The target was a MazG-like family protein from *Marinococcus*; proteins of this family typically hydrolyze nucleoside triphosphates. The binder was a 94-residue minibinder. These structures and outcomes are all computed by a prediction model, and no experiment has tested them.

Target sequence: MNASLWEQLRKLSSQEPKTLEQMALKLSEESGEVAEAVLAASEASGSEYKQASRNHIDEECIDVILVAAAMFYQSGHDTAHMEQLLQKKMEKWQEHMAKRED
Starting binder sequence: GRDEILKEILKILMKEIYEELKKHIIEVTKQGKTKELVGLHALVFIHEKTKGIIKFLMEYATLEVIRVYLKLHHELLKNGRKAVKILYEKYKGQ

Structure prediction before any mutation:
Amino acid sequence: MNASLWEQLRKLSSQEPKTLEQMALKLSEESGEVAEAVLAASEASGSEYKQASRNHIDEECIDVILVAAAMFYQSGHDTAHMEQLLQKKMEKWQEHMAKRED
Amino acid sequence: GRDEILKEILKILMKEIYEELKKHIIEVTKQGKTKELVGLHALVFIHEKTKGIIKFLMEYATLEVIRVYLKLHHELLKNGRKAVKILYEKYKGQ
């Protein structure tokens, strides 16, 4: 993926009137929506209910990503900084997974 | 003032939600659900009990009141996790 999507998110985030505190409240709400969707999928019977629950999980995950991106960019960070930190965190995650092979 | 009254109301409400959460954890555990599902039920219970509070705070509260709520919400999540651990082990199989 090229930087254009992250930069588009930065531009959208610059139009967001919510404060960091309000966005933290929103993030807490969206996290609860994800938990609700996962529980529904975990207790669903029948393929139609499981597929609907899975689609809902996907949508709530995107909502979490959007709120988190808006919070990141509100501090005045640019997309280069977003990508640098994202890469660093992904390398850390990969290291954690590799250590489990011992 | 209004902010100090709201902060005290929030502390009372969150304490009450925590007490109800413990009862809910016990009930769900007695249904024979796995520890993981009991934990997920606890998270959803917190969400259901707090989403109206969050909506109100987002529209009407000062930043100072919101900061207090964020701390209380974090504490509720931490204490809820501990409660699931303790109460699941105590009531499983009943």

The starting design laid its second and third helices against a helical face of the target. That face mixes greasy residues (target Leu25, Ala35, Val38 and Leu39) with many acidic ones (target Glu21, Glu29, Glu33, Glu36 and Glu43).

On the binder's second helix, Leu40 sat against target Ala35, Val38 and Leu39, with Val44 close by on Ala35, Glu36 and Leu39. His47 lay on target Gly32 and hydrogen-bonded to Glu33. Farther along, Ile54 and Met58 reached target Leu25. The third helix added Leu63, Ile66, Tyr69 and Leu70 around target Thr19, Glu21, Ala24 and Leu25. Two salt bridges framed the site: binder Lys33 with target Glu43, and binder Arg67 with target Glu21. One contact looked awkward, since binder Glu48 faced target Glu36, acid against acid.

## Candidate 1: Glu48Ser

This mutation replaced the acidic Glu48, in the binder's second helix, with a small polar serine. The candidate was predicted to bind about as well as the starting design, which therefore remained the best design so far.

Glu48 had placed its negative charge near target Glu36. Ser48 removed that clash of like charges but made no steady contact of its own, while the neighboring His47 gained contact with target Glu29. Perhaps relieving a repulsion counted for little when nothing attractive replaced it.

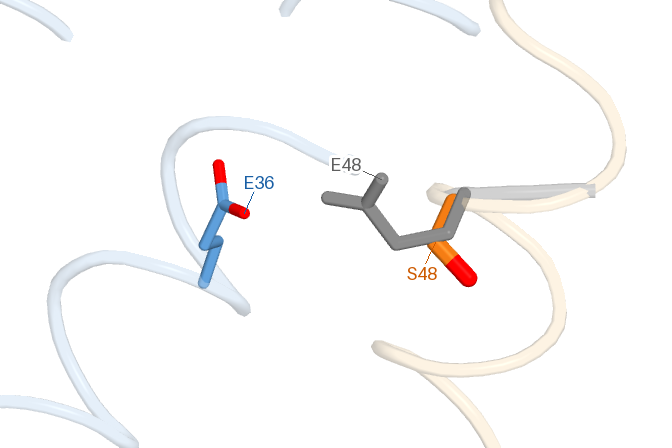
Close-up of Glu48Ser beside target Glu36, with the old side chain in gray, the new one in orange and the target residue in blue. Dashes in these pictures mark polar contacts in a single prediction; the discussion ignores those that don't recur across predictions.

## Candidate 2: Glu48Arg and Leu63His

Here position 48 received a long, positively charged arginine, and Leu63, in the third helix, became histidine. The pair was computed to be favorable, and both mutations were carried forward in the new best design so far.

Arg48 formed a salt bridge with target Glu36, where Glu48 had presented a like charge. His63 kept the contacts Leu63 had made with target Thr19 and Glu21. His47 also touched target Glu29, although binder Arg67 lost some of its contact with target Glu21. The new salt bridge is a plausible source of the gain, but the two mutations were not separated.

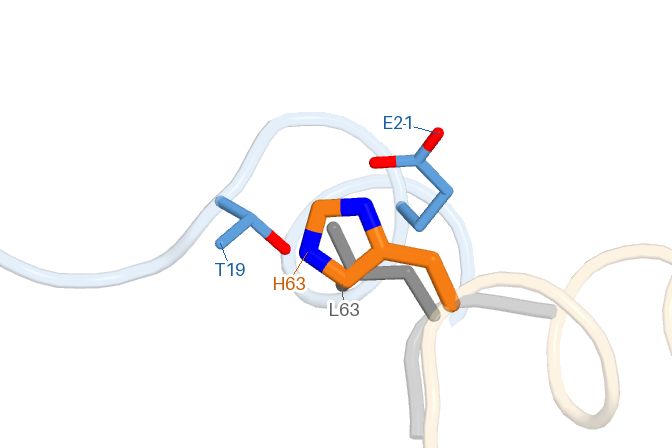
Close-up of Leu63His beside target Thr19 and Glu21.

## Candidate 3: Val44Asn

Val44, in the middle of the second helix, was exchanged for asparagine, similar in size but polar. The candidate was inferior by the score, and Val44 stayed.

The valine had nestled against target Ala35, Glu36 and Leu39. Asn44 still met Glu36 and Leu39 but lost Ala35, and His47 gave up its contact with target Glu29. A polar amide is probably a poor substitute for a greasy side chain beside alanine and leucine.

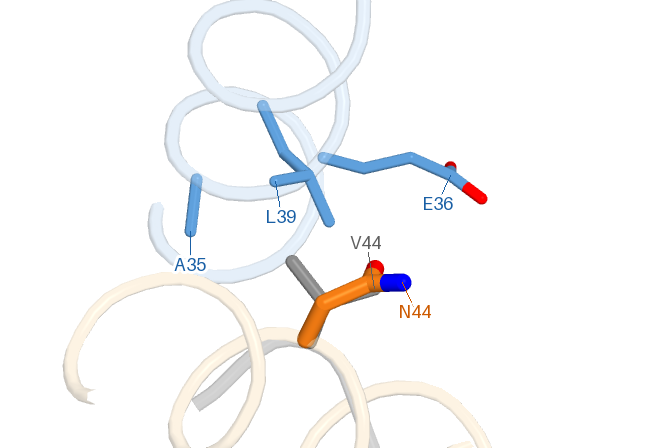
Close-up of Val44Asn beside target Ala35, Glu36 and Leu39.

## Candidate 4: Arg48Asn and Met58Phe

This candidate shortened Arg48 to a neutral asparagine and replaced the flexible Met58, near the end of the second helix, with a rigid aromatic phenylalanine. It was predicted to bind worse than the best design so far, so neither mutation was kept.

Asn48 had only slight contact with target Glu36, and the salt bridge was gone. Met58 had covered target Lys18, Gln22, Leu25 and Lys26; Phe58 held on to just Lys18 and Gln22, along with the hydrogen bond from the binder's backbone to Gln22. Both changes cost contacts, and the result cannot be assigned to either one.

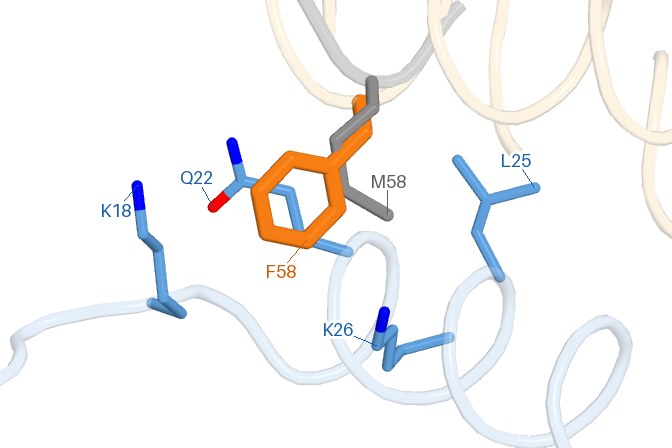
Close-up of Met58Phe beside target Lys18, Gln22, Leu25 and Lys26.

## Candidate 5: Leu70Tyr

Leu70, in the third helix, was enlarged to tyrosine, which brings an aromatic ring and a hydroxyl group. The computed outcome was strongly unfavorable, and Leu70 was retained.

The leucine had rested on target Ala24 and Leu25, a small, greasy patch. With Tyr70 the model no longer placed the binder reliably, so there are no new contacts to interpret. The larger, more polar side chain may simply have fitted this patch badly.

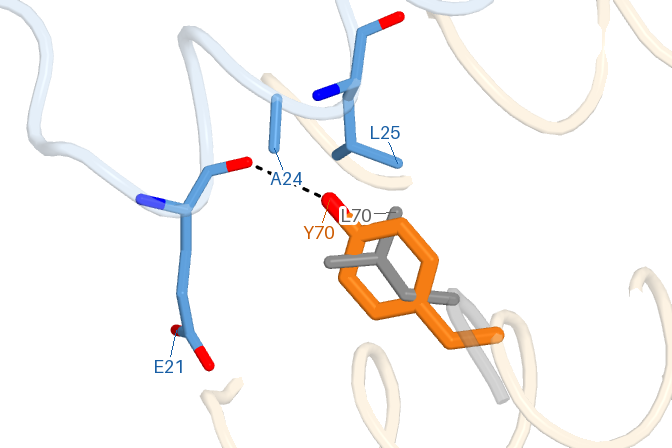
Close-up of Leu70Tyr beside target Glu21, Ala24 and Leu25.

## Candidate 6: His47Ile and Tyr69Arg

Two contact residues changed together: His47, in the second helix, became the greasy isoleucine, and Tyr69, in the third, became the charged arginine. By the score this candidate was far inferior, and the best design so far was unchanged.

His47 had touched target Glu29, Gly32 and Glu33 and hydrogen-bonded to Glu33. Tyr69 had lain on target Leu25. The predicted placement of the variant was too uncertain to show what replaced these contacts. Isoleucine cannot make the side-chain hydrogen bond, and arginine is a doubtful partner for leucine, but their shares of the loss are unknown.

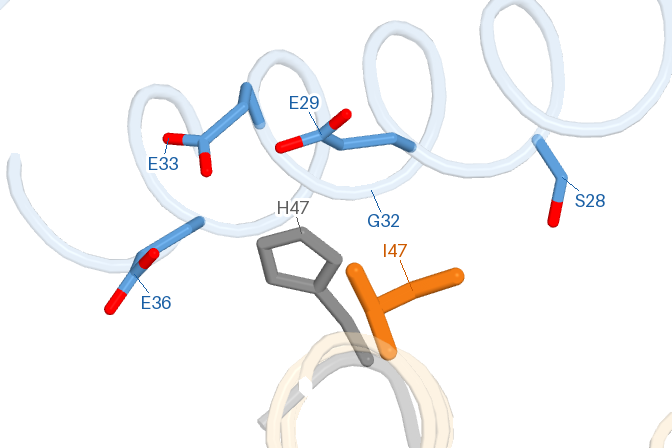
Close-up of His47Ile, laid onto the earlier design's pose, beside target Ser28, Glu29, Gly32, Glu33 and Glu36.

## Candidate 7: Lys33Gly and His47Arg

Lys33, in a loop, was cut back to glycine, which has no side chain, while His47 became arginine. The candidate was predicted to bind far worse, and both original residues remained.

Lys33 had formed a salt bridge with target Glu43, which glycine cannot do. Arg47 put a positive charge in a neighborhood containing target Glu29 and Glu33, yet any attraction there did not rescue the design. The binder's position was again unreliable, leaving the separate effects unresolved.

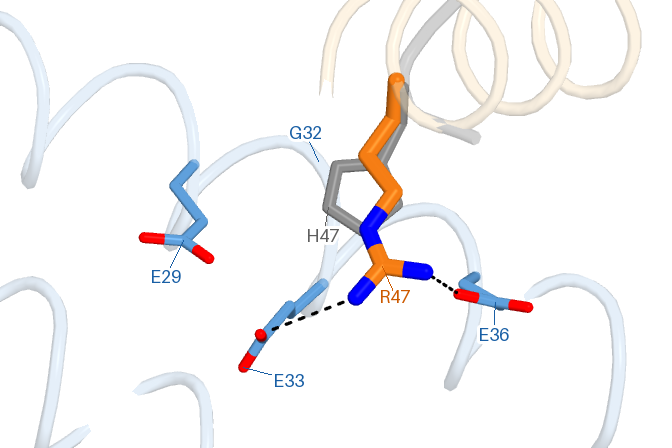
Close-up of His47Arg beside target Glu29, Gly32, Glu33 and Glu36.

## Candidate 8: Leu40Phe

This mutation put a bulky aromatic ring in place of Leu40, near the start of the second helix. It was computed to be highly unfavorable, so leucine stayed.

Leu40 had been in contact with target Ala35, Val38 and Leu39. Phe40 is also greasy, but no dependable arrangement emerged for it. Since the greasy character was preserved, the ring's size and shape are the likelier problem.

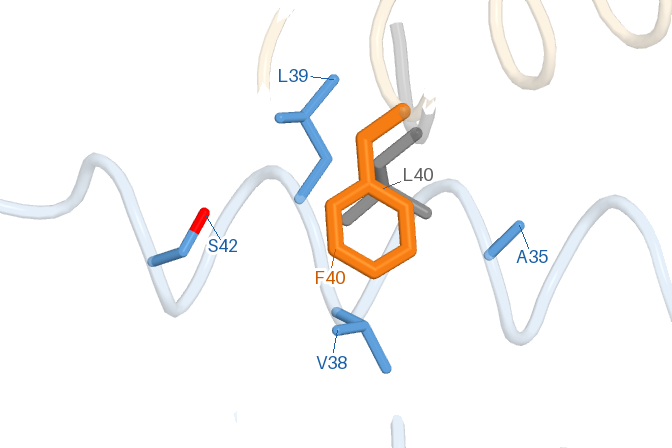
Close-up of Leu40Phe beside target Ala35, Val38, Leu39 and Ser42.

## Candidate 9: Glu27Lys and Ile54Arg

Glu27, in the first helix, changed from acidic to basic, and Ile54, in the second, from greasy to basic. The candidate was superior by the score, and it became the best design so far with both mutations in place.

Position 27 had no steady contact with the target before or after. Ile54 had sat against target Leu25 and Glu29; Arg54 instead formed a salt bridge with Glu29, and binder Lys51 formed another with the same residue. Leu70 lost its contact with target Leu25. Pairing positive side chains with an acidic target residue offers a reasonable explanation, though Glu27Lys may also have contributed.

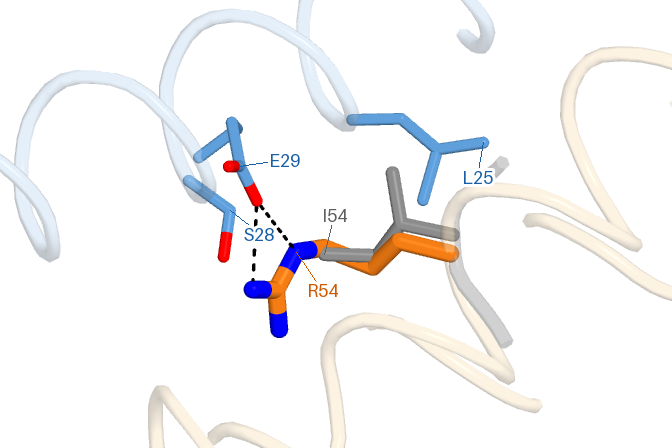
Close-up of Ile54Arg beside target Leu25, Ser28 and Glu29.

## Candidate 10: Leu37Asn and Leu40Ile

Both mutations fell near the start of the second helix: Leu37 became polar asparagine, and Leu40 became isoleucine, a greasy residue of the same size but different shape. Together they were predicted to bind worse and were not adopted.

Leu37 had made light contact with target Leu39, Ser42 and Glu43; Asn37 kept only a faint touch on Ser42. Ile40 retained Leu39 but lost Ala35 and Val38, and binder Leu43 also came away from Ala35. Contact by Arg54 with target Glu29 increased without offsetting the loss. The poorer greasy contact probably mattered, whichever mutation caused more of it.

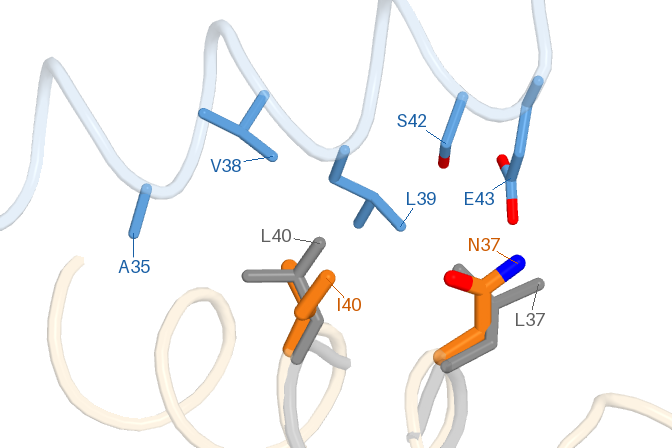
Close-up of Leu40Ile and Leu37Asn beside target Ala35, Val38, Leu39, Ser42 and Glu43.

## Candidate 11: Leu37Gln

Leu37 was tested alone as glutamine, a longer polar residue. This single mutation was far inferior by the score, and Leu37 was kept.

The light contacts with target Leu39, Ser42 and Glu43 disappeared, and Gln37 made no steady ones. So large a drop from such modest contacts is not explained by the interface alone.

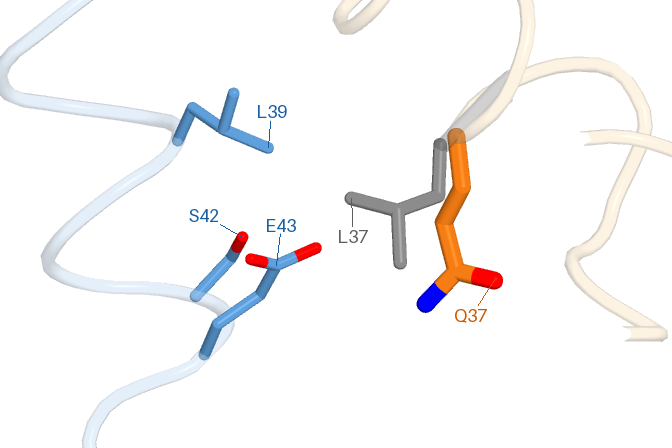
Close-up of Leu37Gln beside target Leu39, Ser42 and Glu43.

## Candidate 12: Leu40Thr and Val44Asn

Two neighboring greasy residues of the second helix turned polar at once, Leu40 to threonine and Val44 to asparagine. The computed result was very unfavorable, and neither change was carried forward.

Leu40 and Val44 had together covered target Ala35, Val38 and Leu39, with Val44 also touching Glu36. The variant had no trustworthy placement on the target. Weakening two adjoining greasy contacts together may have removed too much of the interface's core.

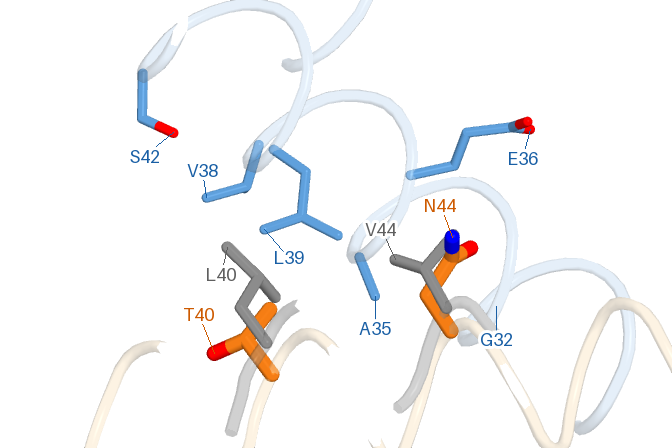
Close-up of Leu40Thr and Val44Asn beside target Gly32, Ala35, Glu36, Val38, Leu39 and Ser42.

## Candidate 13: Leu70Phe

Position 70 was revisited with phenylalanine, aromatic like tyrosine but without the hydroxyl. The candidate was predicted to bind worse than the best design so far, and Leu70 remained.

Leu70 was now touching only target Ala24. Phe70 reached Ala24, Leu25 and Ser28, while binder Lys51 and Leu57 gained contacts with Glu29 and Leu25. More contact did not bring a better prediction, and the contacts do not say why.

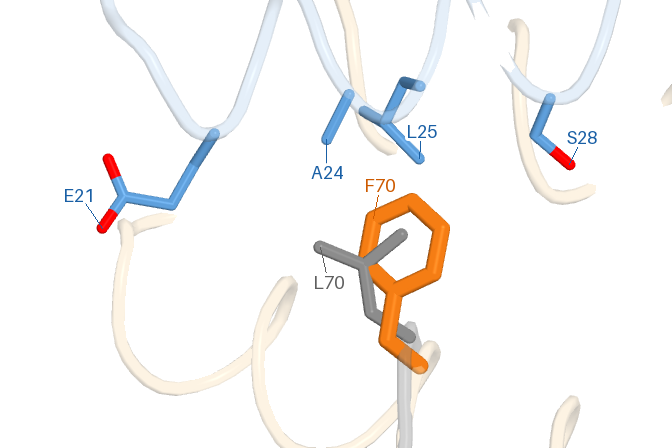
Close-up of Leu70Phe beside target Glu21, Ala24, Leu25 and Ser28.

## Candidate 14: Arg54Asp

This mutation reversed the charge at position 54, from basic arginine to acidic aspartate. It was computed to be far less favorable, and Arg54 stayed.

The salt bridge with target Glu29 gave way to a meeting of like charges, and the one between binder Lys51 and Glu29 vanished as well. Asp54 did touch target Leu25, as did Leu70. Repulsion between the two acids, added to the lost attraction, probably outweighed those contacts.

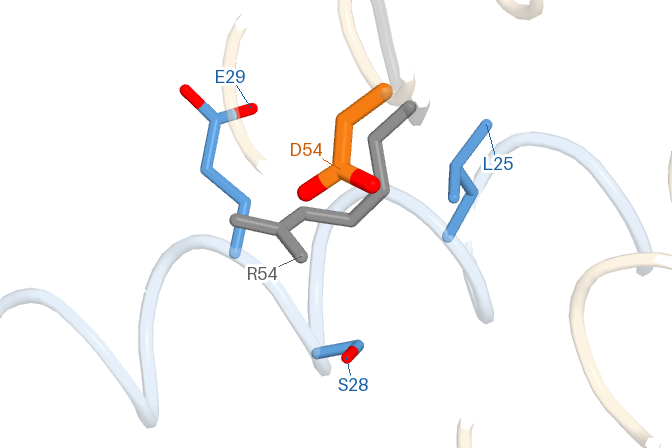
Close-up of Arg54Asp beside target Leu25, Ser28 and Glu29.

## Candidate 15: Leu40Val and Arg54Leu

Leu40 was trimmed to the smaller valine, and Arg54 became greasy, uncharged leucine. The pair was predicted to bind much worse, leaving the best design so far as it was.

Leu40's contacts with target Ala35, Val38 and Leu39 and Arg54's salt bridge with Glu29 were both put at stake. No reliable pose showed what took their place. A shorter side chain at 40 and a missing charge at 54 could each have hurt, and this test cannot divide the blame.

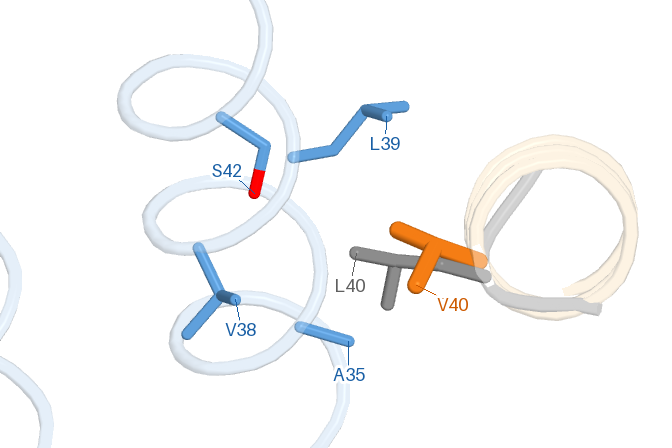
Close-up of Leu40Val, laid onto the earlier design's pose, beside target Ala35, Val38, Leu39 and Ser42.

## Candidate 16: Leu37Phe

Leu37 was replaced by phenylalanine, still greasy but larger and aromatic. The candidate was inferior by the score, and leucine was retained once more.

Phe37 settled against target Ser42, in place of leucine's light touch on Leu39, Ser42 and Glu43. Meanwhile, binder Lys33 lost its salt bridge with Glu43. Losing that charge pair may have cost more than the added contact with serine returned.

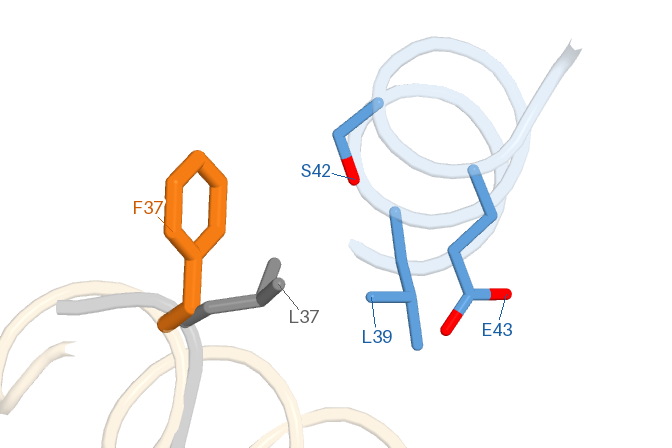
Close-up of Leu37Phe beside target Leu39, Ser42 and Glu43.

## Candidate 17: His63Asp

His63, in the third helix, was changed to the smaller, acidic aspartate. This candidate was computed to be favorable and replaced the best design so far, with Asp63 added to the mutations already held.

His63 had been touching target Glu21 alone. Asp63 contacted both Thr19 and Glu21 and gained a hydrogen bond to Thr19, although its charge lay close to the like charge of Glu21. Arg54 also made fuller contact with target Glu29. The hydrogen bond may have more than compensated for the nearby repulsion.

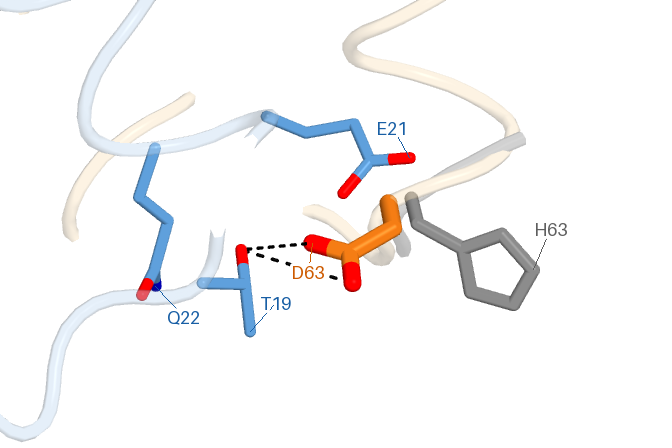
Close-up of His63Asp beside target Thr19, Glu21 and Gln22.

## The final design

The last candidate was the overall best. It combined Glu27Lys, Glu48Arg, Ile54Arg and Leu63Asp, and was predicted to bind far better than the starting design, with a confidently modeled interface.

Final binder sequence: GRDEILKEILKILMKEIYEELKKHIIKVTKQGKTKELVGLHALVFIHRKTKGIRKFLMEYATDEVIRVYLKLHHELLKNGRKAVKILYEKYKGQ

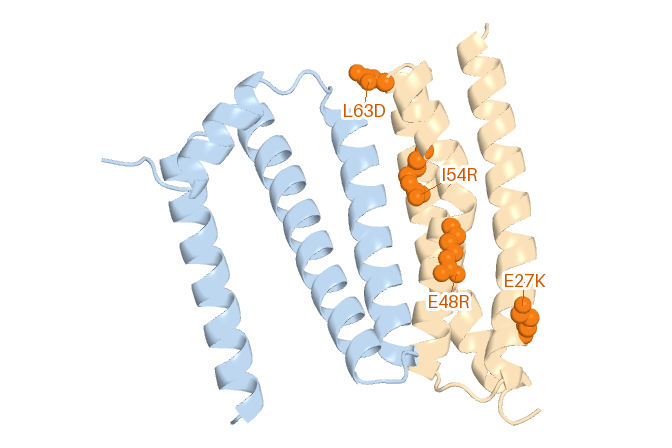
The whole final complex, with the target in pale blue, the binder in pale orange and the side chains that differ from the start as orange spheres.

## What this target wants from a binder

The predictions favor a greasy core flanked by positive charge. Leu40 and Val44 formed that core against target Ala35, Val38 and Leu39. No replacement for Leu40 was favorable, whether aromatic, branched or polar, though only phenylalanine was tested alone. Asparagine at 44 was unfavorable by itself. Leu37 also appears best left as leucine, despite its light contacts. At position 70, leucine was preferred to both aromatic residues, even when phenylalanine touched more of the target.

Around this core, the target's glutamates favor basic partners: Arg48 for Glu36, and Arg54 with Lys51 for Glu29. The case is clearest at 54, where aspartate alone was far worse; the gains at 48 and 54 each arrived with a second mutation. Positive charge is no universal remedy, however, since arginine at 47 accompanied a large loss. Keeping His47, Lys33, Met58 and Tyr69 is prudent, but their replacements were tested only in pairs.

Near target Thr19, a small side chain able to hydrogen-bond, such as Asp63, was favored even with Glu21 nearby. The things to avoid are polar groups in the greasy core, bulky rings at 40 and 70, and acidic residues facing Glu29.